# A minibinder against a bacterial GNAT-family acetyltransferase

A phenylalanine projects from a strand of this bacterial GNAT-family acetyltransferase, in a site flanked by helices. The starting design, a 90-residue minibinder, lays one of its own strands alongside. All structures and outcomes here come from computed models of the complex, not from measurements.

Target sequence: MVGELLHEIMRVIDVPAFDFDHDSTAKRLSAFIDDGIYDGFVAFDDAKAIGFATVYQSHSLYGNGAYGTIPELFVRPSHRSRGIGKQLLAALAGNAAGRGWTMLEVTTPPLPSFDRTLSFYERSGFEITGGRKLKLKL

Starting binder: SLFLIMPLLNDLELLKEALELVKEAKRRGMKAGVVFRGENVRVYSQDGVVYVKTKRGVIIFTSKDDESYDEQLRRAIRVFEALIRELERR

The predicted pose of the binder on its target:
Amino acid sequence: MVGELLHEIMRVIDVPAFDFDHDSTAKRLSAFIDDGIYDGFVAFDDAKAIGFATVYQSHSLYGNGAYGTIPELFVRPSHRSRGIGKQLLAALAGNAAGRGWTMLEVTTPPLPSFDRTLSFYERSGFEITGGRKLKLKL
Amino acid sequence: SLFLIMPLLNDLELLKEALELVKEAKRRGMKAGVVFRGENVRVYSQDGVVYVKTKRGVIIFTSKDDESYDEQLRRAIRVFEALIRELERR
């Protein structure tokens, strides 16, 4: 599932993504969950895993203090537009309440190629807050 | 494999606890607002969807329009039984 999301982004933006190794990525995610850095969510349709999401705690000196940031939310292409993403977001929101978070944050992949993703989040109650992410390779 | 992505899916004892709690929920009948609680697992509903929450992850079972909690719990039992069988084969 994680590799499928990364490959979909790479295909849409037509740029080589970062190196991806399925086994090391899966081990890292498992460690993040076991160490309490991430919370994980899996959706099943019958006996098949068809979606997942993750969240980690972020901090702000201003406003809400601690909040959740969603780095991964993925639904298999064959199961999209069936409300599964909304169900995953509902689970994320319920978990956030137990953590004492009053806010969830997400950054969409580059636009306009991912306009459907942005629309999904907006329909789910997210609002664009304007900031841009910049990265410096070291 | 995908089983390494979510540690819950590789935790045989936690899956067995989840299975037994889901069976209890099905036997007693799940209703909105009711929570079934084990030592490490909760089974509850929110907005018509059954959730299984554990310390190592949350599993949801997708619902369809008009799908009862009983139907969702029956699927959950099948899912947990399949996961347990897969782990016991390893």

The binder's third strand hydrogen-bonds to the backbone of target Gly40, Val42 and Phe44, while its first helix rests against target residues from Ala26 to Asp34. Edits always refer to the binder. Each design is compared with the current lead, initially the starting sequence.

## Design 1: I60A and T62F

Binder Ile60 sits among target Ala43, Gln87 and Leu88, and Thr62 hydrogen-bonds to target Phe44 and touches Ile84 and Gln87. Given these edits, the model would expect greatly diminished binding. No reliable pose emerges. Alanine may leave a hollow and phenylalanine may crowd its neighbors, but the effects cannot be separated.

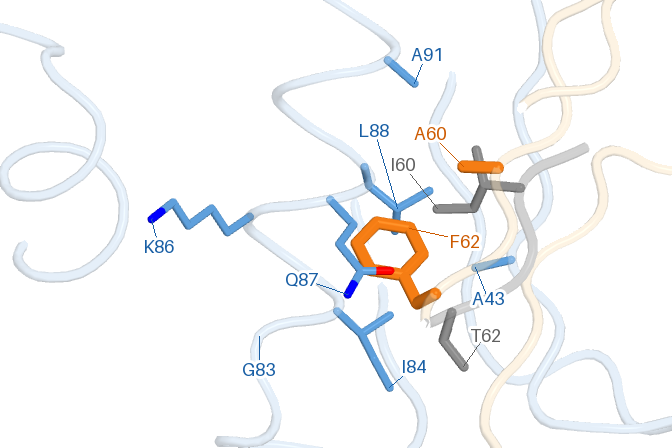
I60A and T62F overlaid on the earlier pose near target Ala43, Ile84 and Gln87, with old side chains gray, new ones orange and target residues blue. In every panel, a dashed line is a polar contact in that particular model; the text counts only contacts that most of the models share.

## Design 2: V49T and S63A

Binder Val49 touches target Gln87, to which Ser63 makes a backbone hydrogen bond. The short version for this pair: likely better binding, and a new lead. Thr49 has no lasting contact, while Ala63 pairs with the backbone of target Phe44 and touches Ile50. The strand slips by one residue, putting binder Phe61 where Ile60 was. That new fit may explain the gain.

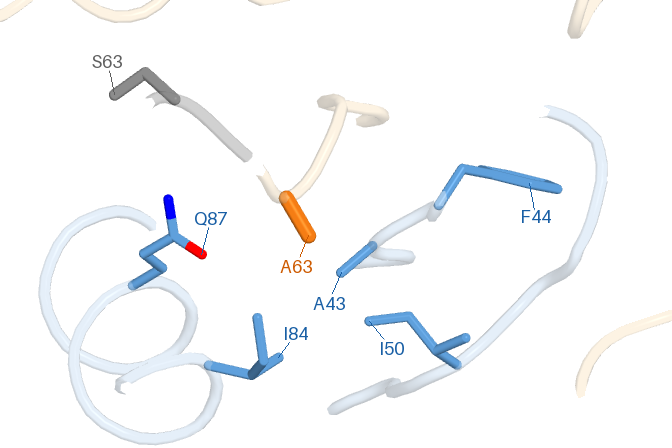
S63A near target Phe44, Ile50 and Gln87, with the old binder overlaid on the new pose.

## Design 3: I60V and Q72V

Binder Ile60 now lies against target Phe44, and Gln72 has no persistent contact. This variant's predicted binding is far weaker than the current lead's. It docks differently, with Val60 pairing with target Val42 and Phe44 and touching Ala43. Valine may fill the space Phe61 held less well.

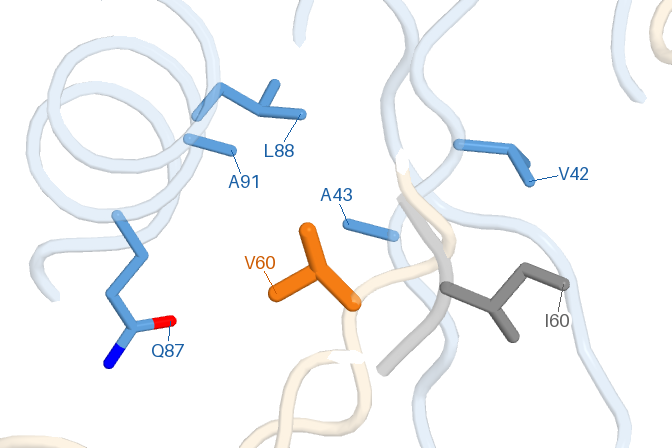
I60V near target Val42, Ala43 and Leu88, with the old binder overlaid on the new pose.

## Design 4: S1A and F61Y

Binder Ser1 makes no regular contact; Phe61 pairs with the target strand and nestles among Val42, Ala43, Gln87 and Leu88. Given these edits, the model would expect diminished binding. Ala1 stays unengaged, Tyr61 only grazes target Phe44 and Gln87, and Ala63 loses its backbone pairing. The added hydroxyl probably fits poorly in this largely nonpolar pocket.

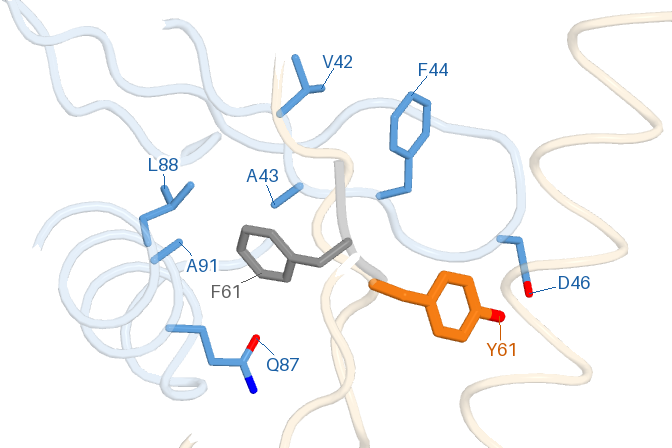
F61Y near target Ala43, Phe44, Gln87 and Leu88.

## Design 5: R56K and A63M

Binder Arg56 hydrogen-bonds to target Ser30 and forms a salt bridge with Asp34; Ala63 meets target Phe44 and Ile50. The short version: likely much worse binding. The pose shifts, and both new residues merely brush the target. Lysine keeps the charge but lacks arginine's broad hydrogen-bonding group, and methionine may be too bulky for its spot.

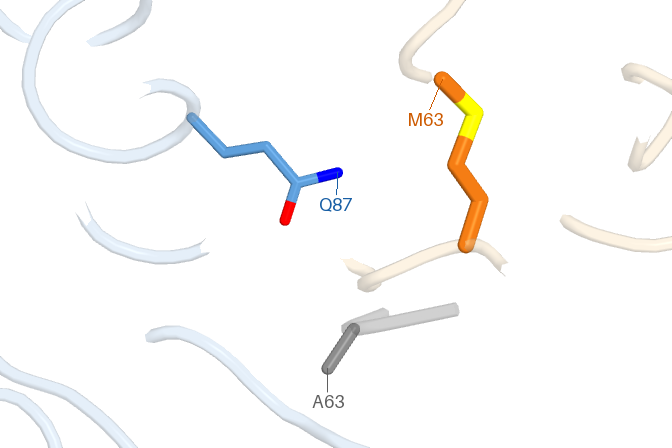
A63M near target Gln87, with the old binder overlaid on the new pose.

## Design 6: L2R and I59M

Binder Leu2 skims target Ala49 and Arg76, while Ile59 pairs with target Gly40 and Val42 and touches Phe41 and Asn95. Modelled binding is far weaker than the current lead's. Arg2 finds no partner, Met59 loses Asn95, and the binder's first helix sheds contacts. Flexible methionine may brace the strand less well than β-branched isoleucine.

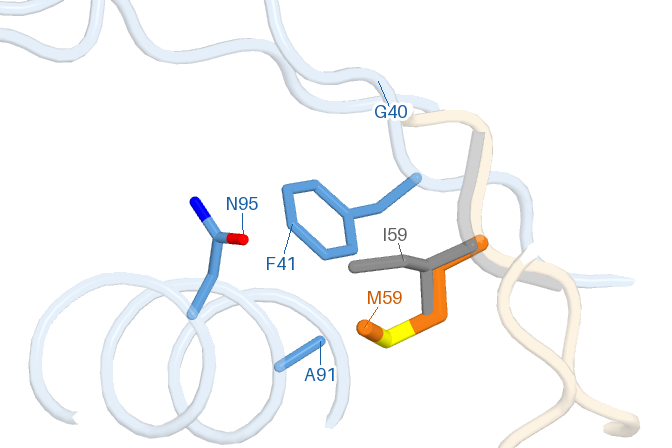
I59M near target Gly40, Phe41 and Asn95.

## Design 7: L8I and I60A

Binder Leu8 rests on target Leu29 and Ile33, and Ile60 on target Phe44. Given these edits, the model would expect sharply diminished binding. It settles on no dependable arrangement. Alanine probably covers too little of Phe44, and isoleucine suits a helix less than leucine does; either could matter.

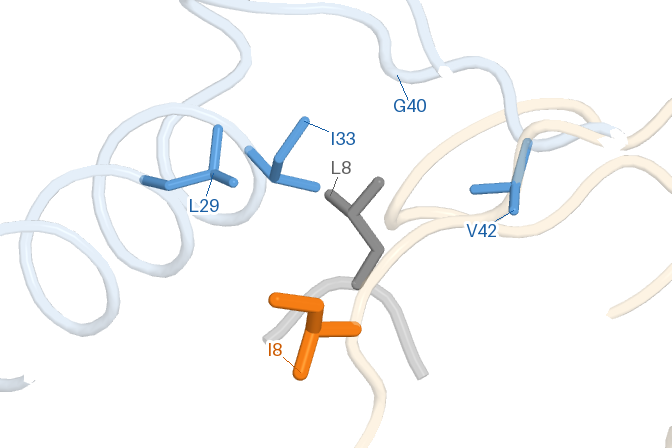
L8I overlaid on the earlier pose near target Leu29, Ile33 and Val42.

## Design 8: F3S and V58T

Binder Phe3 touches target His22, and Val58 only grazes target Ile33 and Gly40. The short version: likely better binding, so both edits join the lead. Ser3 lightly meets target His22 and Ala26, while Thr58 pairs with Gly40 and Val42 and touches Phe41. The strand regains its original register, returning binder Ile60 to the pocket. Threonine, strand-friendly but polar, may suit this edge position, though neither edit is tested alone.

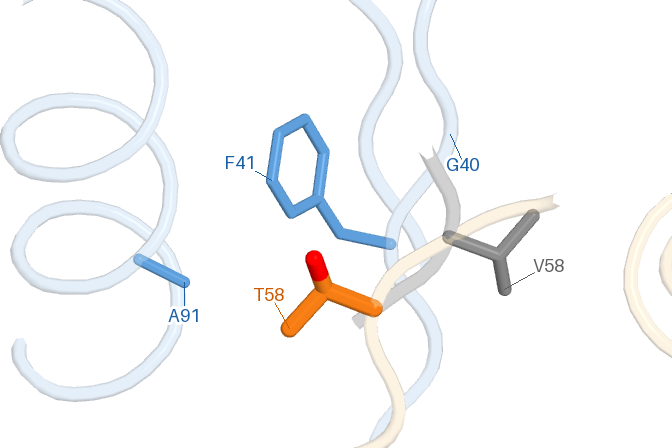
V58T near target Gly40, Phe41 and Ala91, with the old binder overlaid on the new pose.

## Design 9: R56E and I60V

Binder Arg56 engages target Ser30, Ile33 and Asp34, and Ile60 lies among target Ala43, Gln87 and Leu88. Predicted binding is far weaker than the current lead's. The pose shifts, Glu56 sits close to the like-charged Asp34, and Val60 no longer reaches Leu88. Trading a salt bridge for repulsion is the likelier cause.

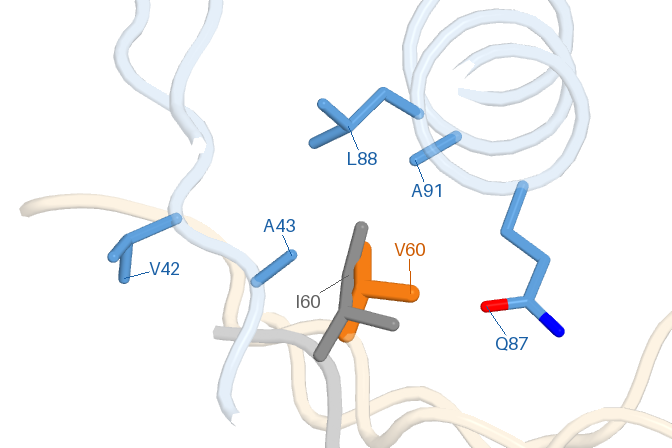
I60V near target Ala43, Gln87 and Leu88.

## Design 10: I5F and I60S

Binder Ile5 contacts target Val42, Phe44 and Phe52, while Ile60 occupies its pocket. Given these edits, the model would expect heavily diminished binding. No credible complex forms. Serine is probably too small and polar for the pocket, and phenylalanine may overfill the space at position 5.

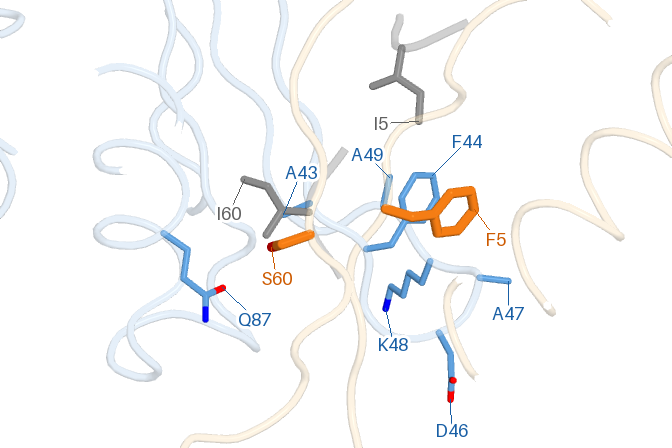
I5F and I60S overlaid on the earlier pose near target Ala43, Phe44 and Gln87.

## Design 11: G57A and I59Y

Binder Gly57 brushes target Gly40, and Ile59 lies across target Val42 and Phe44. The short version: likely better binding, and this pair is carried forward. Ala57 still only brushes Gly40, and Tyr59 rests against Phe44. Binder Leu8 gains target Leu29 and Leu9 gains Val42, though some other contacts lapse. Aromatic packing may help, as may a stiffer backbone at position 57.

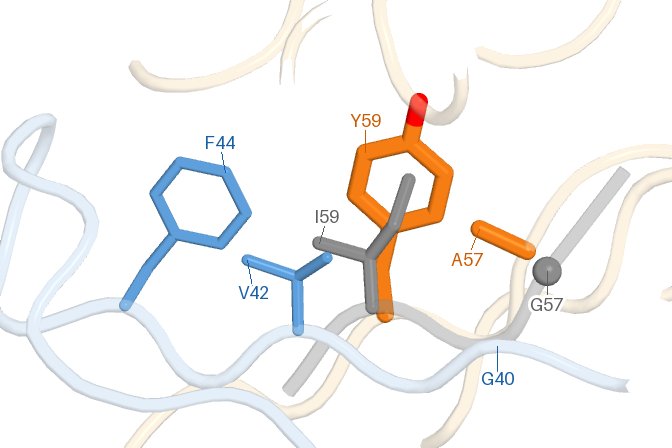
I59Y and G57A near target Gly40, Val42 and Phe44.

## Design 12: L4F and I60V

Binder Leu4 touches target Thr25, and Ile60 now reaches target Ala91 as well as Ala43, Gln87 and Leu88. Modelled binding is about on par with the current lead, which stays. Phe4 meets target Val2 and Phe52, while Val60 keeps the backbone pairing but loses Leu88 and Ala91. Either both edits are mild or they offset each other.

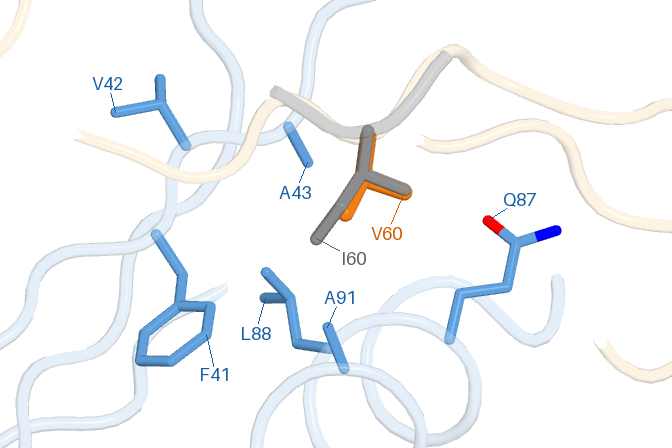
I60V near target Ala43, Leu88 and Ala91.

## Design 13: I5Q and I60V

Binder Ile5 sits against target Val42 and Phe52, with Ile60 in its pocket. Given these edits, the model would expect much diminished binding. The pose shifts and Gln5 only skims target Ala26. Val60 makes the same contacts as in design 12, which points to polar glutamine on a hydrophobic patch as the probable cause.

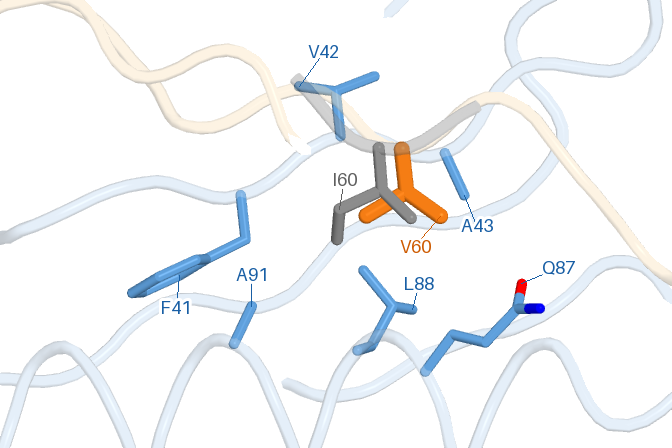
I60V near target Val42, Ala43 and Gln87.

## Design 14: L2R and L8I

Binder Leu2 grazes target Ala49, while Leu8 spans target Leu29, Ile33, Gly40 and Val42. The short version: likely worse binding. Arg2 lightly meets target Gly3 and His22. Ile8 keeps only Leu29 and Ile33, and binder Leu9 loses target Val42 and Phe44. Branching nearer the backbone may keep the helix from settling against the target strand.

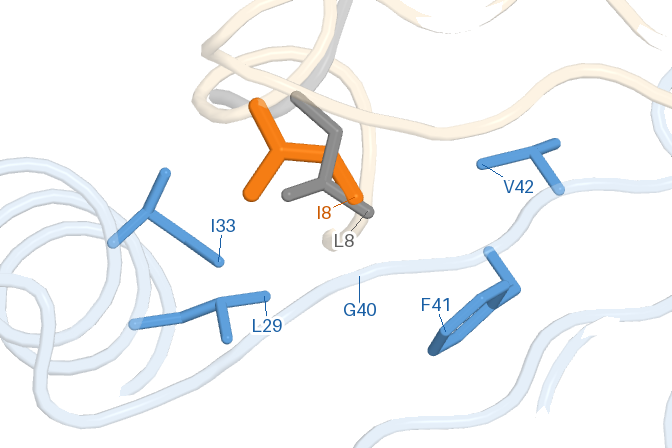
L8I near target Leu29, Ile33, Gly40 and Val42.

## Design 15: I60V and K64R

Binder Ile60 contacts target Ala43, Gln87, Leu88 and Ala91; Lys64 has no stable partner. Predicted binding roughly matches the current lead, which is retained. Arg64 is equally unengaged, and Val60 again pairs with the strand while losing Leu88 and Ala91. In this lead, valine appears to be enough for the pocket.

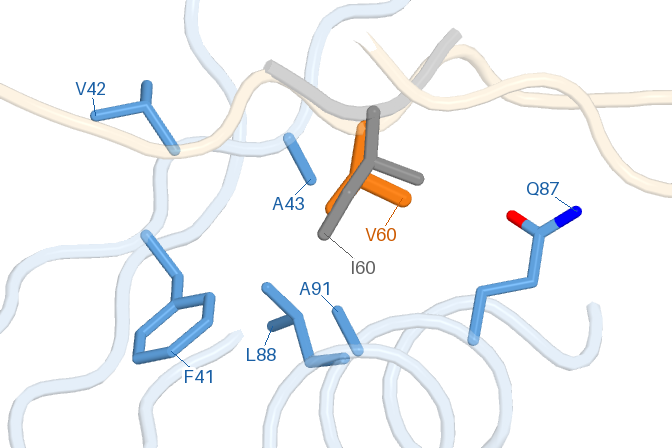
I60V near target Ala43, Gln87, Leu88 and Ala91.

## Design 16: L2Y and L9K

Binder Leu2 skims target Ala49, and Leu9 covers target Val42 and Phe44. Given these edits, the model would expect greatly diminished binding. The binder docks another way, with Tyr2 against target Ile84 and hydrogen-bonded to Gln87, and Lys9 beside Ile33. A charge at position 9 probably cannot be buried on the original nonpolar surface.

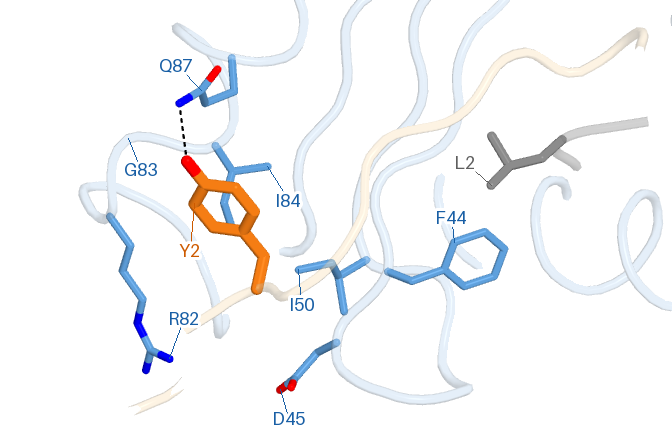
L2Y near target Phe44, Ile84 and Gln87, with the old binder overlaid on the new pose.

## Design 17: I60R and R78M

Binder Ile60 fills its pocket, and Arg78 forms a salt bridge with target Asp46. The short version: likely far worse binding. The model finds no convincing placement. Arginine presumably brings too much length and charge to the pocket, while methionine cannot replace the salt bridge.

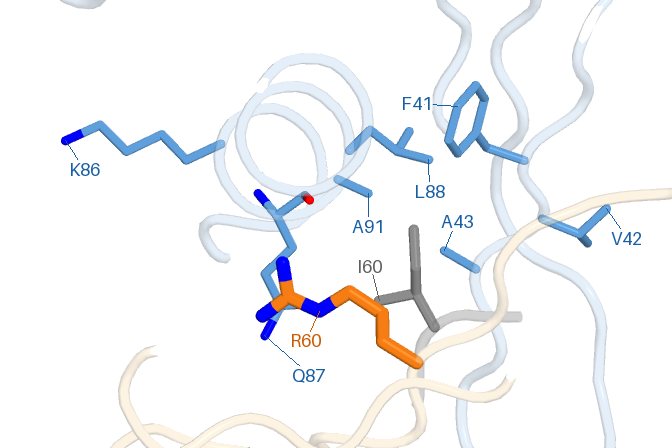
I60R overlaid on the earlier pose near target Ala43, Gln87 and Leu88.

## Design 18: A57I and Y59L

Binder Ala57 brushes target Gly40, and Tyr59 lies against target Phe44. Computed binding is weaker than the current lead's. Ile57 contacts target Ile33 and Gly40, and Leu59 meets Val42 instead of Phe44. The pose shifts, and binder Ile5 loses target Val42 and Phe52. Extra bulk at 57 or the missing ring at 59 could be responsible.

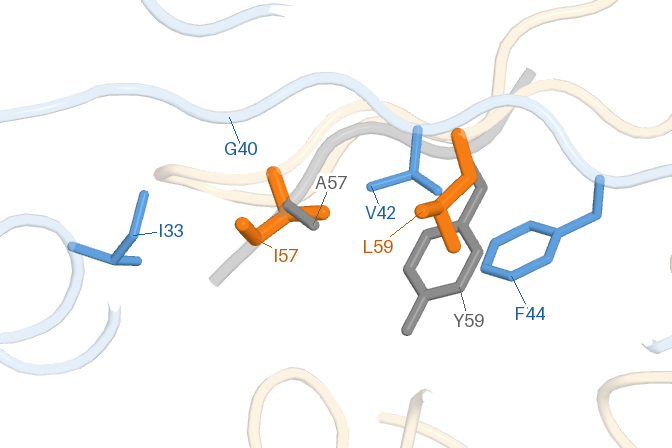
Y59L and A57I near target Ile33, Gly40, Val42 and Phe44.

## Design 19: K53N and I60Y

Binder Lys53 hydrogen-bonds to target Asn95, and Ile60 sits against target Ala43, Gln87, Leu88 and Ala91. Given these edits, the model would expect severely diminished binding. No trustworthy pose results. Asparagine may be too short to reach Asn95, and tyrosine seems ill-suited to the pocket, echoing design 4.

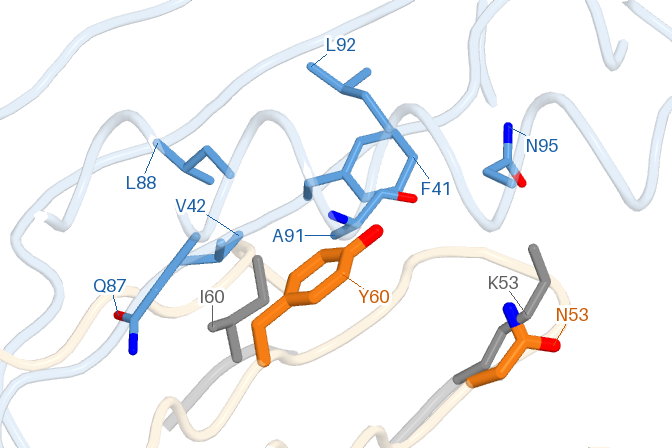
I60Y and K53N overlaid on the earlier pose near target Leu88, Ala91 and Asn95.

## The final binder

The best overall is design 11, carrying F3S, V49T, G57A, V58T, I59Y and S63A. Its interface is modelled with confidence, and its predicted binding is far better than the starting design's.

Final binder: SLSLIMPLLNDLELLKEALELVKEAKRRGMKAGVVFRGENVRVYSQDGTVYVKTKRATYIFTAKDDESYDEQLRRAIRVFEALIRELERR

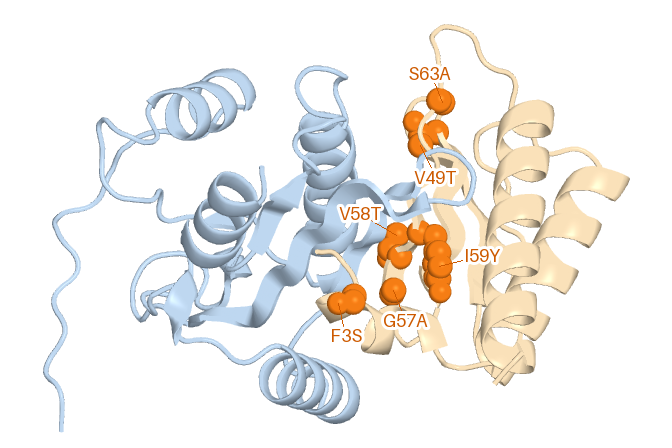
The final complex, with the target pale blue, the binder pale orange and side chains that differ from the start as orange spheres.

## What this target wants

The predictions favor a binder strand paired with the backbone of target Gly40, Val42 and Phe44, here through Thr58, Ile60 and Thr62. Paired edits leave individual preferences inferred, and the strand can slip, so each position's role depends on the register.

In the final register, binder position 60 favors a branched nonpolar side chain facing target Ala43, Gln87, Leu88 and Ala91. Isoleucine fits, and valine is tolerated in the final lead. Every design with alanine, serine, arginine or tyrosine there lacks a reliable pose.

Binder Ile5, Leu8 and Leu9 supply aliphatic cover for target Leu29, Ile33, Val42, Phe44 and Phe52. The best model also has tyrosine at 59 against Phe44, and alanine at 57. At the rim, the predictions favor keeping binder Arg56 opposite target Asp34; Arg78 at target Asp46 and Lys53 at Asn95 are worth retaining on thinner evidence. They disfavor polar or charged residues at binder positions 5 and 9, isoleucine at 8, and an acid facing Asp34.